Q: What chemical problem does this site pose for a binder?

A: The target, a Cyanovirin-N domain-containing protein from Emmonsia crescens, presents strands and loops that mix greasy side chains with acids and exposed backbone. A binder has to cover the former while giving the polar groups partners in place of water. The structures and binding effects here all come from computed models, and none is measured.

Q: This is the target sequence: MKIFLPFALALISLGPKTVAAECYAQEGSEHCADRRSVYDSVNDYCIANFNSHANGGYKVYTYRTGKVIISHIGTWNSASECMTAGYSVLSDCYGLKDGGGWVGNGKSFNIQYCDLK

And this is the starting minibinder, of 92 residues: MGKDEVISVIEGEDFVIVLLQKNGKFYVFLFDENDELLTLREFDTLDDALRQAARIEAAVLKYGEIEYNFNVDEEDPEIKEIRKEIVKKYLN

The predicted pose of the binder on its target:
């Protein structure tokens, strides 16, 4: 059973909003995919999708330790640029919050990795 | 009336998020599987809209539910026309 929560109160405040990773204000989450699996998912996603905008969907990666969900909007100049955005989120958020998003220059990279159904 | 530009559509099993530009503003729509509009937010910049879209996507994917969240008049004739076109093109 899920409880409705107001997301406006849980939003994470960051400094300048033009280029930044932001951790989701996620409470009570458990059971995170392990760090190696989460980093592998970022690599696989970016290699496959860095220059694709057409579907606007998300990708689910399933591991023994948990699931990872990744999505993005916009296109990147390279898989490496995409990975840099993803790694920035993980550096700031893995171990503290259940996921996060990087937004900048009309593009976004979003990832979640704890207690996913 | 200016041209609408759909920037992205994120389709899940039971939701659709639409990011749209119109008249220099950016809009984030969230629809449920019954084409009911649950969220409509207006932003001055694309990056702000992208942040909201990411937060909505994360919440829907994790919890399956979102409260109504509006900062525009959904009864505005221009907004109603945009909604109608989105439902026709991206929702069935």
């Amino acid at each position: 059973m899920k409880i409705f929560l107001p997301f406006a109160l849980a939003l994470i405040s960051l400094g300048p909003k033009t280029v930044a990773a932001e951790c989701y204000a996620q409470e009570g989450s458990e059971h995170c995919a392990d760090r190696r699996s989460v980093y592998d998912s970022v690599n696989d996603y970016c290699i496959a999708n860095f220059n694709s905008h057409a579907n606007g969907g998300y990708k689910v990666y399933t591991y023994r330790t948990g699931k990872v969900i990744i999505s993005h909007i916009g296109t990147w100049n390279s898989a490496s640029e995409c990975m840099t955005a993803g790694y920035s989120v993980l550096s700031d958020c893995y171990g503290l919050k259940d996921g996060g998003g990087w937004v900048g220059n009309g593009k976004s990279f979003n990832i979640q990795y704890c207690d996913l159904k | 009336m200016g041209k609408d530009e759909v920037i992205s559509v994120i389709e899940g099993e039971d939701f659709v998020i639409v990011l749209l530009q119109k008249n220099g503003k950016f809009y984030v729509f969230l629809f449920d599987e019954n084409d009911e509009l649950l969220t409509l937010r207006e932003f001055d910049t694309l990056d702000d809209a992208l942040r909201q879209a990411a937060r909505i996507e994360a919440a829907v994917l994790k919890y399956g539910e979102i409260e109504y969240n509006f900062n525009v008049d959904e009864e505005d004739p221009e907004i109603k026309e945009i909604r109608k076109e989105i439902v026709k093109k991206y929702l069935n």

Each step alters the best design so far, the template. How does the starting one sit?

A: It lays its first helix against the target's strands, with a few contacts from its own first two strands.

Q: Does L50W/A59S gain or lose predicted affinity? In the binder's helix, Leu50 rests against target Ile73, Val103, Gly106, Lys107 and Ser108, while Ala59 has no steady contact.

A: It loses heavily, and no reliable bound pose emerges. Tryptophan may be too bulky for the space leucine fills, though the serine could contribute.

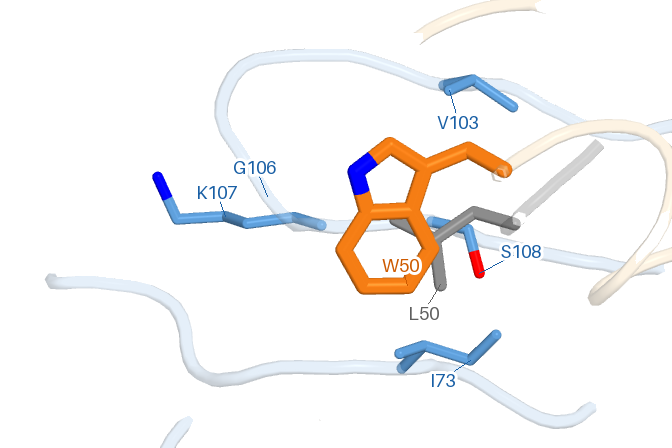
L50W beside target Ile73, Val103 and Gly106, with the old side chain gray, the new one orange and target residues blue. Each close-up shows one of several predicted models, with close polar atoms joined by dashes; the text follows the consensus of the predictions, so the two can differ.

Q: Assume L50R/E65K, replacing the same leucine and a binder loop glutamate with no steady target contact. Is binding predicted to drop?

A: Yes, sharply, and the placement becomes uncertain. Burying arginine's charge against hydrocarbon is a plausible cost.

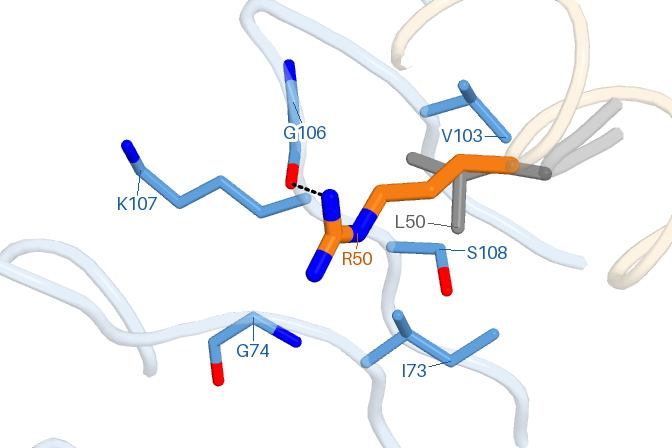
L50R near target Ile73, Val103 and Ser108.

Q: Is D47N/R51D harmful or helpful? Binder Asp47 lies against target Val103 and Gly104 and hydrogen-bonds to the backbone of Asn105 and Gly106. Binder Arg51 forms a salt bridge with target Glu22 and touches Val103.

A: Very harmful, by prediction, with no dependable pose. Aspartate at 51 could repel target Glu22, and neutral asparagine may hold the loop backbone less well.

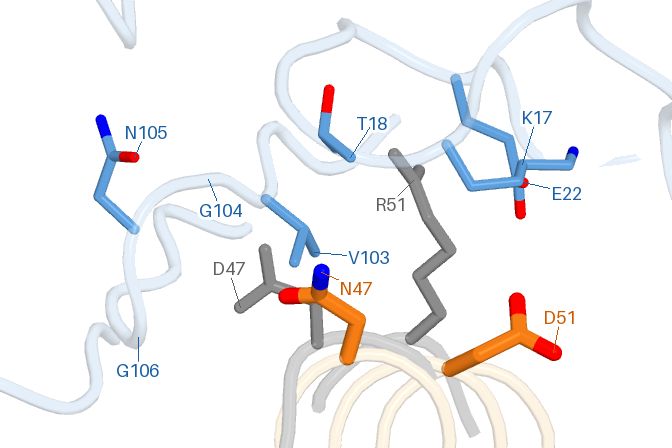
D47N/R51D laid onto the template's pose, near target Glu22, Asn105 and Gly106.

Q: Does E42R/A54Q lose or gain affinity? Binder Glu42, on a strand, has no steady contact, and Ala54, in the helix, only grazes target Tyr24 and Asn110.

A: It gains predicted affinity and becomes the template. Binder Gln54 reaches target Gly101 and Asn110 and hydrogen-bonds to the Phe109 backbone, while binder Glu57 adds a hydrogen bond to target Asn110. Arg42 makes no steady contact. Glutamine plausibly fills a polar gap, but the two replacements are not tested separately.

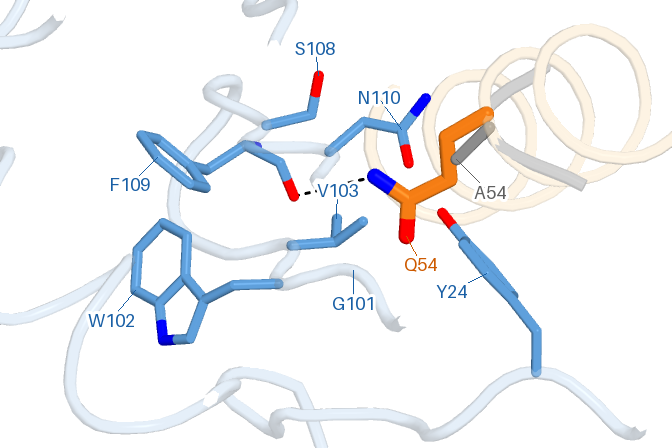
A54Q near target Gly101, Phe109 and Asn110.

Q: Suppose R51Y/L61Y is introduced. Besides meeting target Glu22 and Val103, binder Arg51 now hydrogen-bonds to the backbone of target Ala20 and Gly101. Binder Leu61 nestles against target Tyr58 and Ile69. Does predicted binding fall?

A: Yes, steeply, and the models settle on no clear pose. Tyrosine lacks arginine's charge at 51 and may crowd position 61.

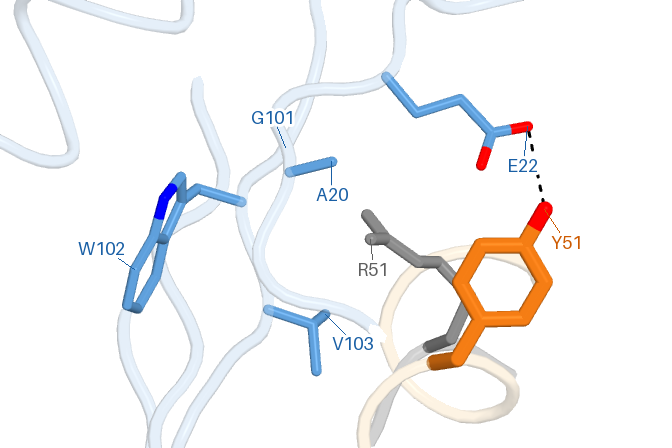
R51Y near target Ala20, Glu22 and Gly101.

Q: Does D47P/K62Q hurt or help? Binder Asp47 holds the target's loop backbone. Binder Lys62 touches target Gln26, pairs with Asp98 and hydrogen-bonds to the Cys114 backbone.

A: It is predicted to hurt badly, leaving the pose unresolved. Proline lacks aspartate's hydrogen-bonding side chain and can strain a helix, while glutamine cannot form a salt bridge. Either could matter.

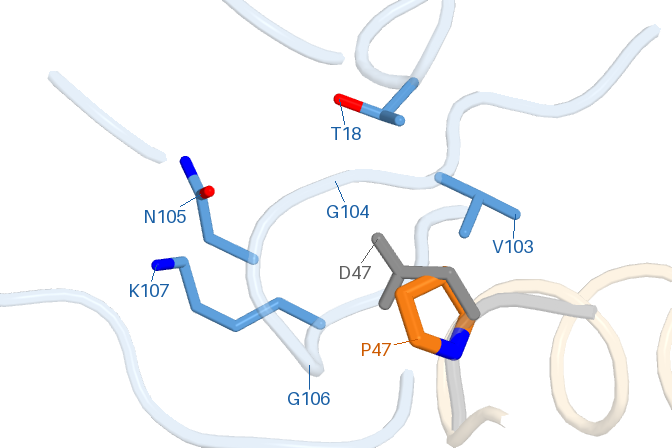
D47P laid onto the template's pose, near target Gly104, Asn105 and Gly106.

Q: Is affinity gained or lost with L50N/Q54K? Binder Leu50 covers target Ile73 and Val103, and binder Gln54 bonds to the target's Phe109 backbone.

A: The predicted loss is large, with no trustworthy pose. Asparagine probably covers the greasy patch poorly, and lysine cannot accept hydrogen bonds as glutamine can.

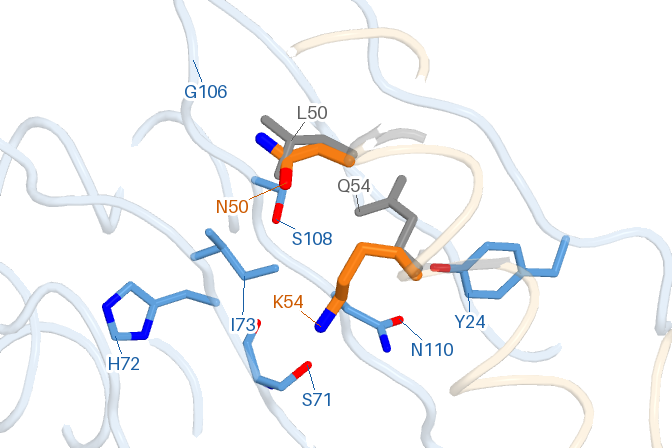
L50N/Q54K laid onto the template's pose, near target Ile73, Ser108 and Asn110.

Q: Assume I7Q/A58V. The backbone of binder Ile7, on the first strand, hydrogen-bonds to target His53, and binder Ala58 sits against target Tyr24 and Gln112. Is binding expected to drop?

A: Yes, and the template stays. Binder Gln7 has no steady contact, and Val58 keeps only target Tyr24. Binder Lys62 shifts its packing from target Gln26 to Asp98. Branched valine may fit less snugly, though the lost strand contact could equally explain it.

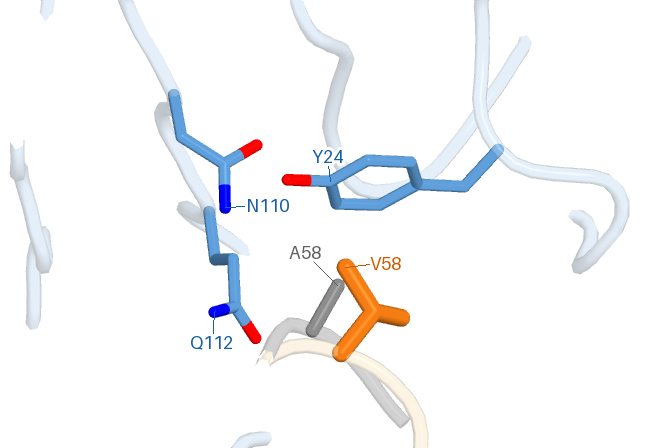
A58V near target Tyr24, Asn110 and Gln112.

Q: Is R51Y/A58R harmful or helpful? It replaces the binder arginine paired with target Glu22 and the alanine against target Tyr24 and Gln112.

A: Strongly harmful in the prediction. Binder Tyr51 hydrogen-bonds to target Glu22, and Arg58 keeps alanine's contacts while adding a salt bridge to target Asp98. However, neither binder position 51 nor Arg55 now forms a salt bridge with Glu22, and binder Asp47 loses its bond to target Asn105. The new charge pair apparently cannot repay those losses.

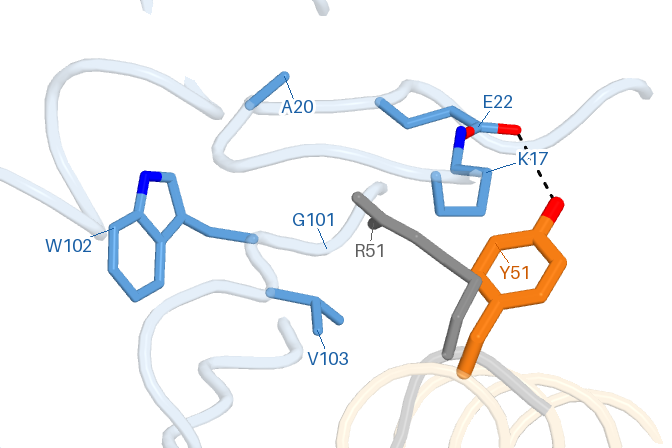
R51Y near target Glu22, Gly101 and Val103.

Q: Does F15R/D47G gain or lose affinity? Binder Phe15, on the second strand, only brushes target Tyr58, while Asp47 bonds to the target's loop.

A: It loses a great deal of predicted affinity and has no convincing pose. Glycine removes the side chain holding that loop and may loosen the helix. The arginine's share is unknown.

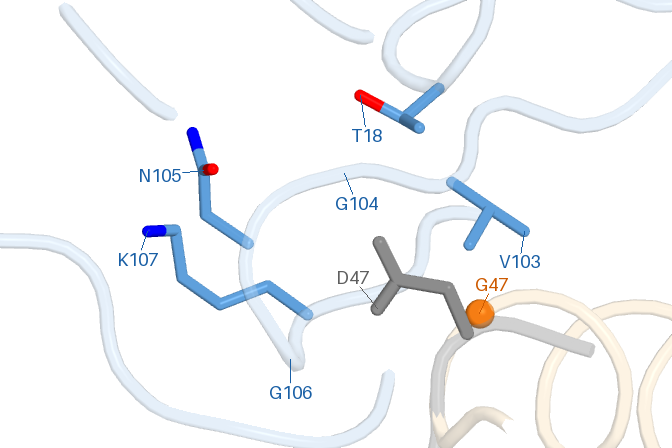
D47G laid onto the template's pose, near target Val103, Asn105 and Gly106.

Q: Take L46V/K62E. Binder Leu46 leans on target Gly106, and binder Lys62 pairs with target Asp98. Is binding predicted to weaken?

A: Yes. Binder Val46 hardly reaches target Gly106. Binder Glu62 finds target Tyr24, Gln26 and Leu116 and bonds to the backbone of Ala25 and Gln26, but the Asp98 pairing is gone. Despite some gains elsewhere, binder Arg51 loses its salt bridge and Gln54 its bond to target Phe109. The reversed charge may unsettle the helix's seating.

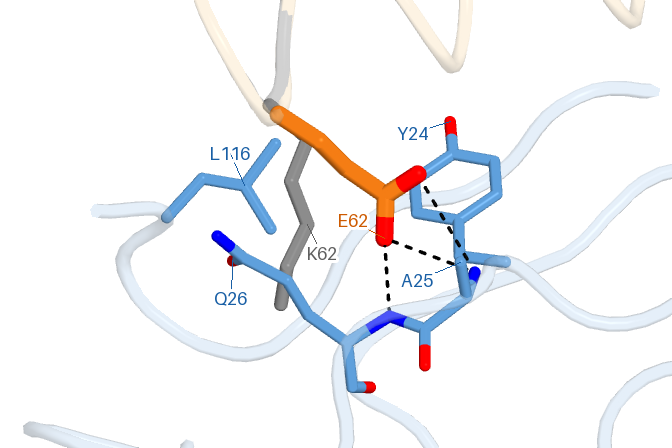
K62E near target Tyr24, Ala25, Gln26 and Leu116, with the old binder laid onto the new pose.

Q: Is E11R/R55K helpful or harmful? Binder Glu11, on the first strand, skims target Gly56, Gly57 and Tyr58, and binder Arg55 pairs with target Glu22.

A: Neither: it is predicted to be roughly neutral, so the template stays. Binder Arg11 remains peripheral, and Lys55 keeps the salt bridge, suggesting that either positive side chain serves. Binder Arg51 loses its contacts with target Glu22 and Ala20, and the contacts do not explain why that costs so little.

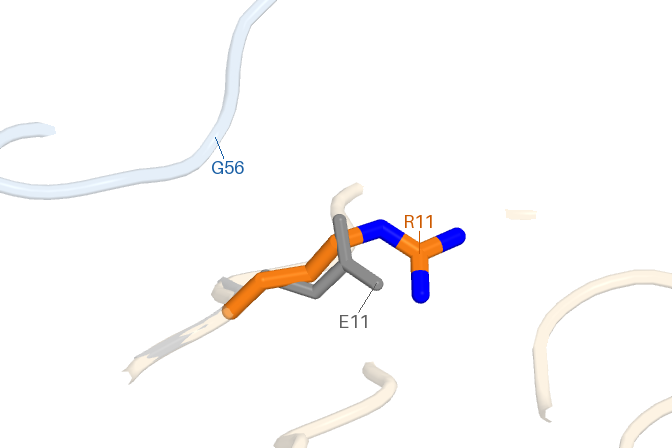
E11R beside target Gly56.

Q: Does E11A/L50Y lose or gain affinity? It replaces that peripheral binder glutamate and the leucine over target Ile73 and Val103.

A: Predicted affinity falls far, and no firm pose appears. Tyrosine's rigid ring may not fit where leucine does.

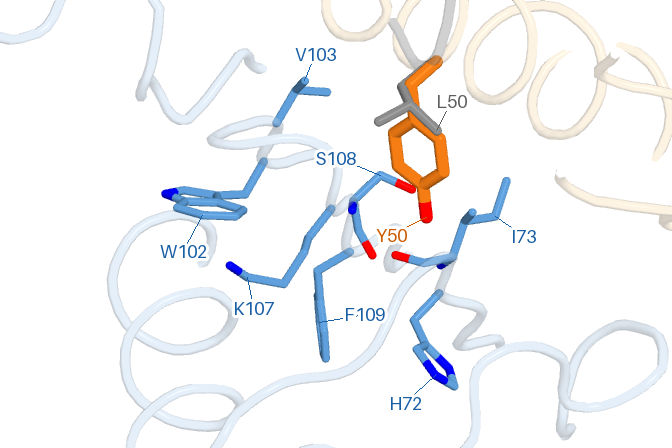
L50Y laid onto the template's pose, near target Ile73, Val103 and Ser108.

Q: Assume E11K/L50I, at the same two binder positions with the same original contacts. Is binding predicted to drop?

A: No, it is predicted to rise, and this becomes the template. Binder Lys11 still only skims the target. Ile50 keeps target Ile73, Val103 and Gly106 but leaves Lys107 and Ser108. Binder Leu19 now meets target Ile73, and binder Gln54 leaves target Gly101 while gaining hydrogen bonds to Ser108 and, through its own backbone, Asn110. Isoleucine may let its neighbours settle closer, though the lysine could share the credit.

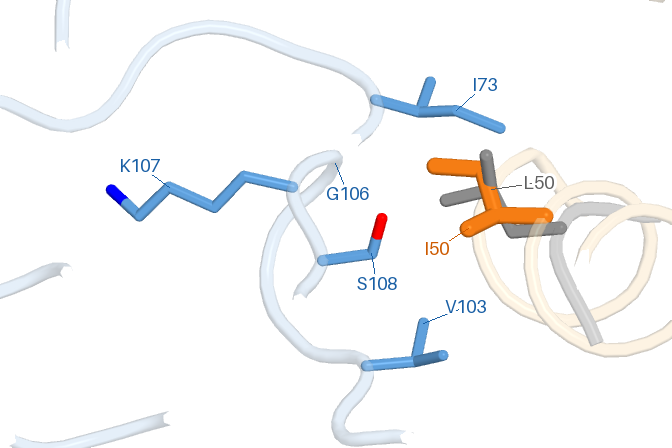
L50I near target Ile73, Val103 and Gly106.

Q: Is I50F/L61Q harmful or helpful? Binder Ile50 covers target Ile73, Val103 and Gly106, and binder Leu61 covers target Tyr58 and Ile69.

A: Severely harmful, as modelled, with no reliable placement. Phenylalanine is greasy but perhaps too large, and glutamine puts a polar group on the other hydrophobic patch.

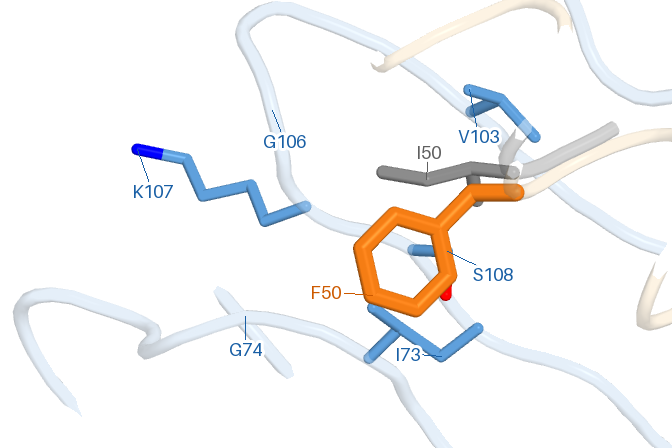
I50F laid onto the template's pose, near target Ile73, Val103 and Gly106.

Q: Does V9T/I50K gain or lose affinity? Binder Val9, on the first strand, lightly touches target Asn55, Gly56 and Gly57, while Ile50 sits on the greasy patch.

A: It is predicted to lose heavily, without a dependable pose. Burying lysine's charge seems a likelier cause than the modest change to threonine.

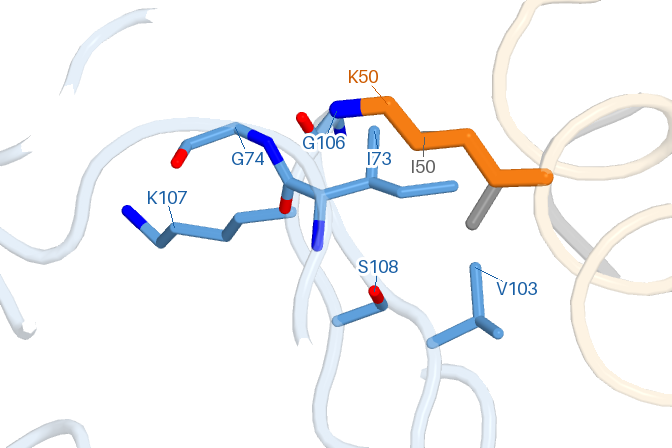
I50K laid onto the template's pose, near target Ile73, Val103 and Ser108.

Q: Which design is best overall?

A: The one carrying E11K/E42R/L50I/A54Q. It is predicted to bind far better than the start, with a confidently modelled interface.

Its sequence is: MGKDEVISVIKGEDFVIVLLQKNGKFYVFLFDENDELLTLRRFDTLDDAIRQAQRIEAAVLKYGEIEYNFNVDEEDPEIKEIRKEIVKKYLN

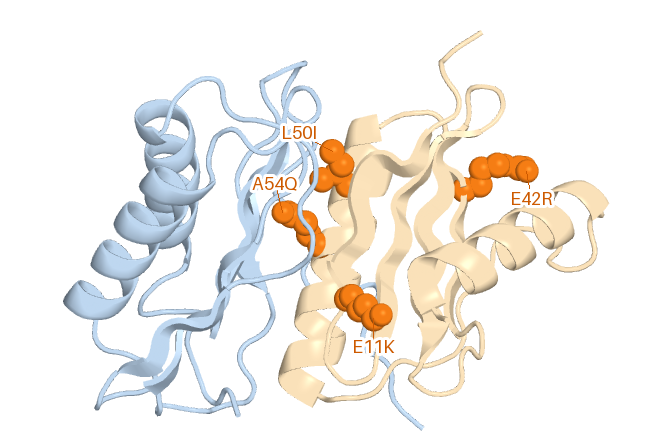
The final complex, with the target pale blue, the binder pale orange and side chains that differ from the start as orange spheres.

Q: What does this target want from a binder?

A: The predictions favor a helix with a medium-sized aliphatic side chain at 50, over target Ile73 and Val103. Isoleucine appears in the best design and leucine also serves, whereas every variant with an aromatic, polar or charged residue there fares far worse. Binder Leu61 covers a second greasy patch, target Tyr58 and Ile69, and small Ala58 fits against target Tyr24.

Around these, the favored binder has Asp47 for the target's Asn105 and Gly106 backbone, and Gln54 and Glu57 for target Ser108, Asn110 and Ser71. Positive side chains meet the target's acids: Arg51 and arginine or lysine at 55 for Glu22, and Lys62 for Asp98 and Asp115.

The predictions argue against enlarging 58, making 61 polar, or removing the charges at 47, 51 and 62. Because the replacements come in pairs, each of these preferences remains an inference.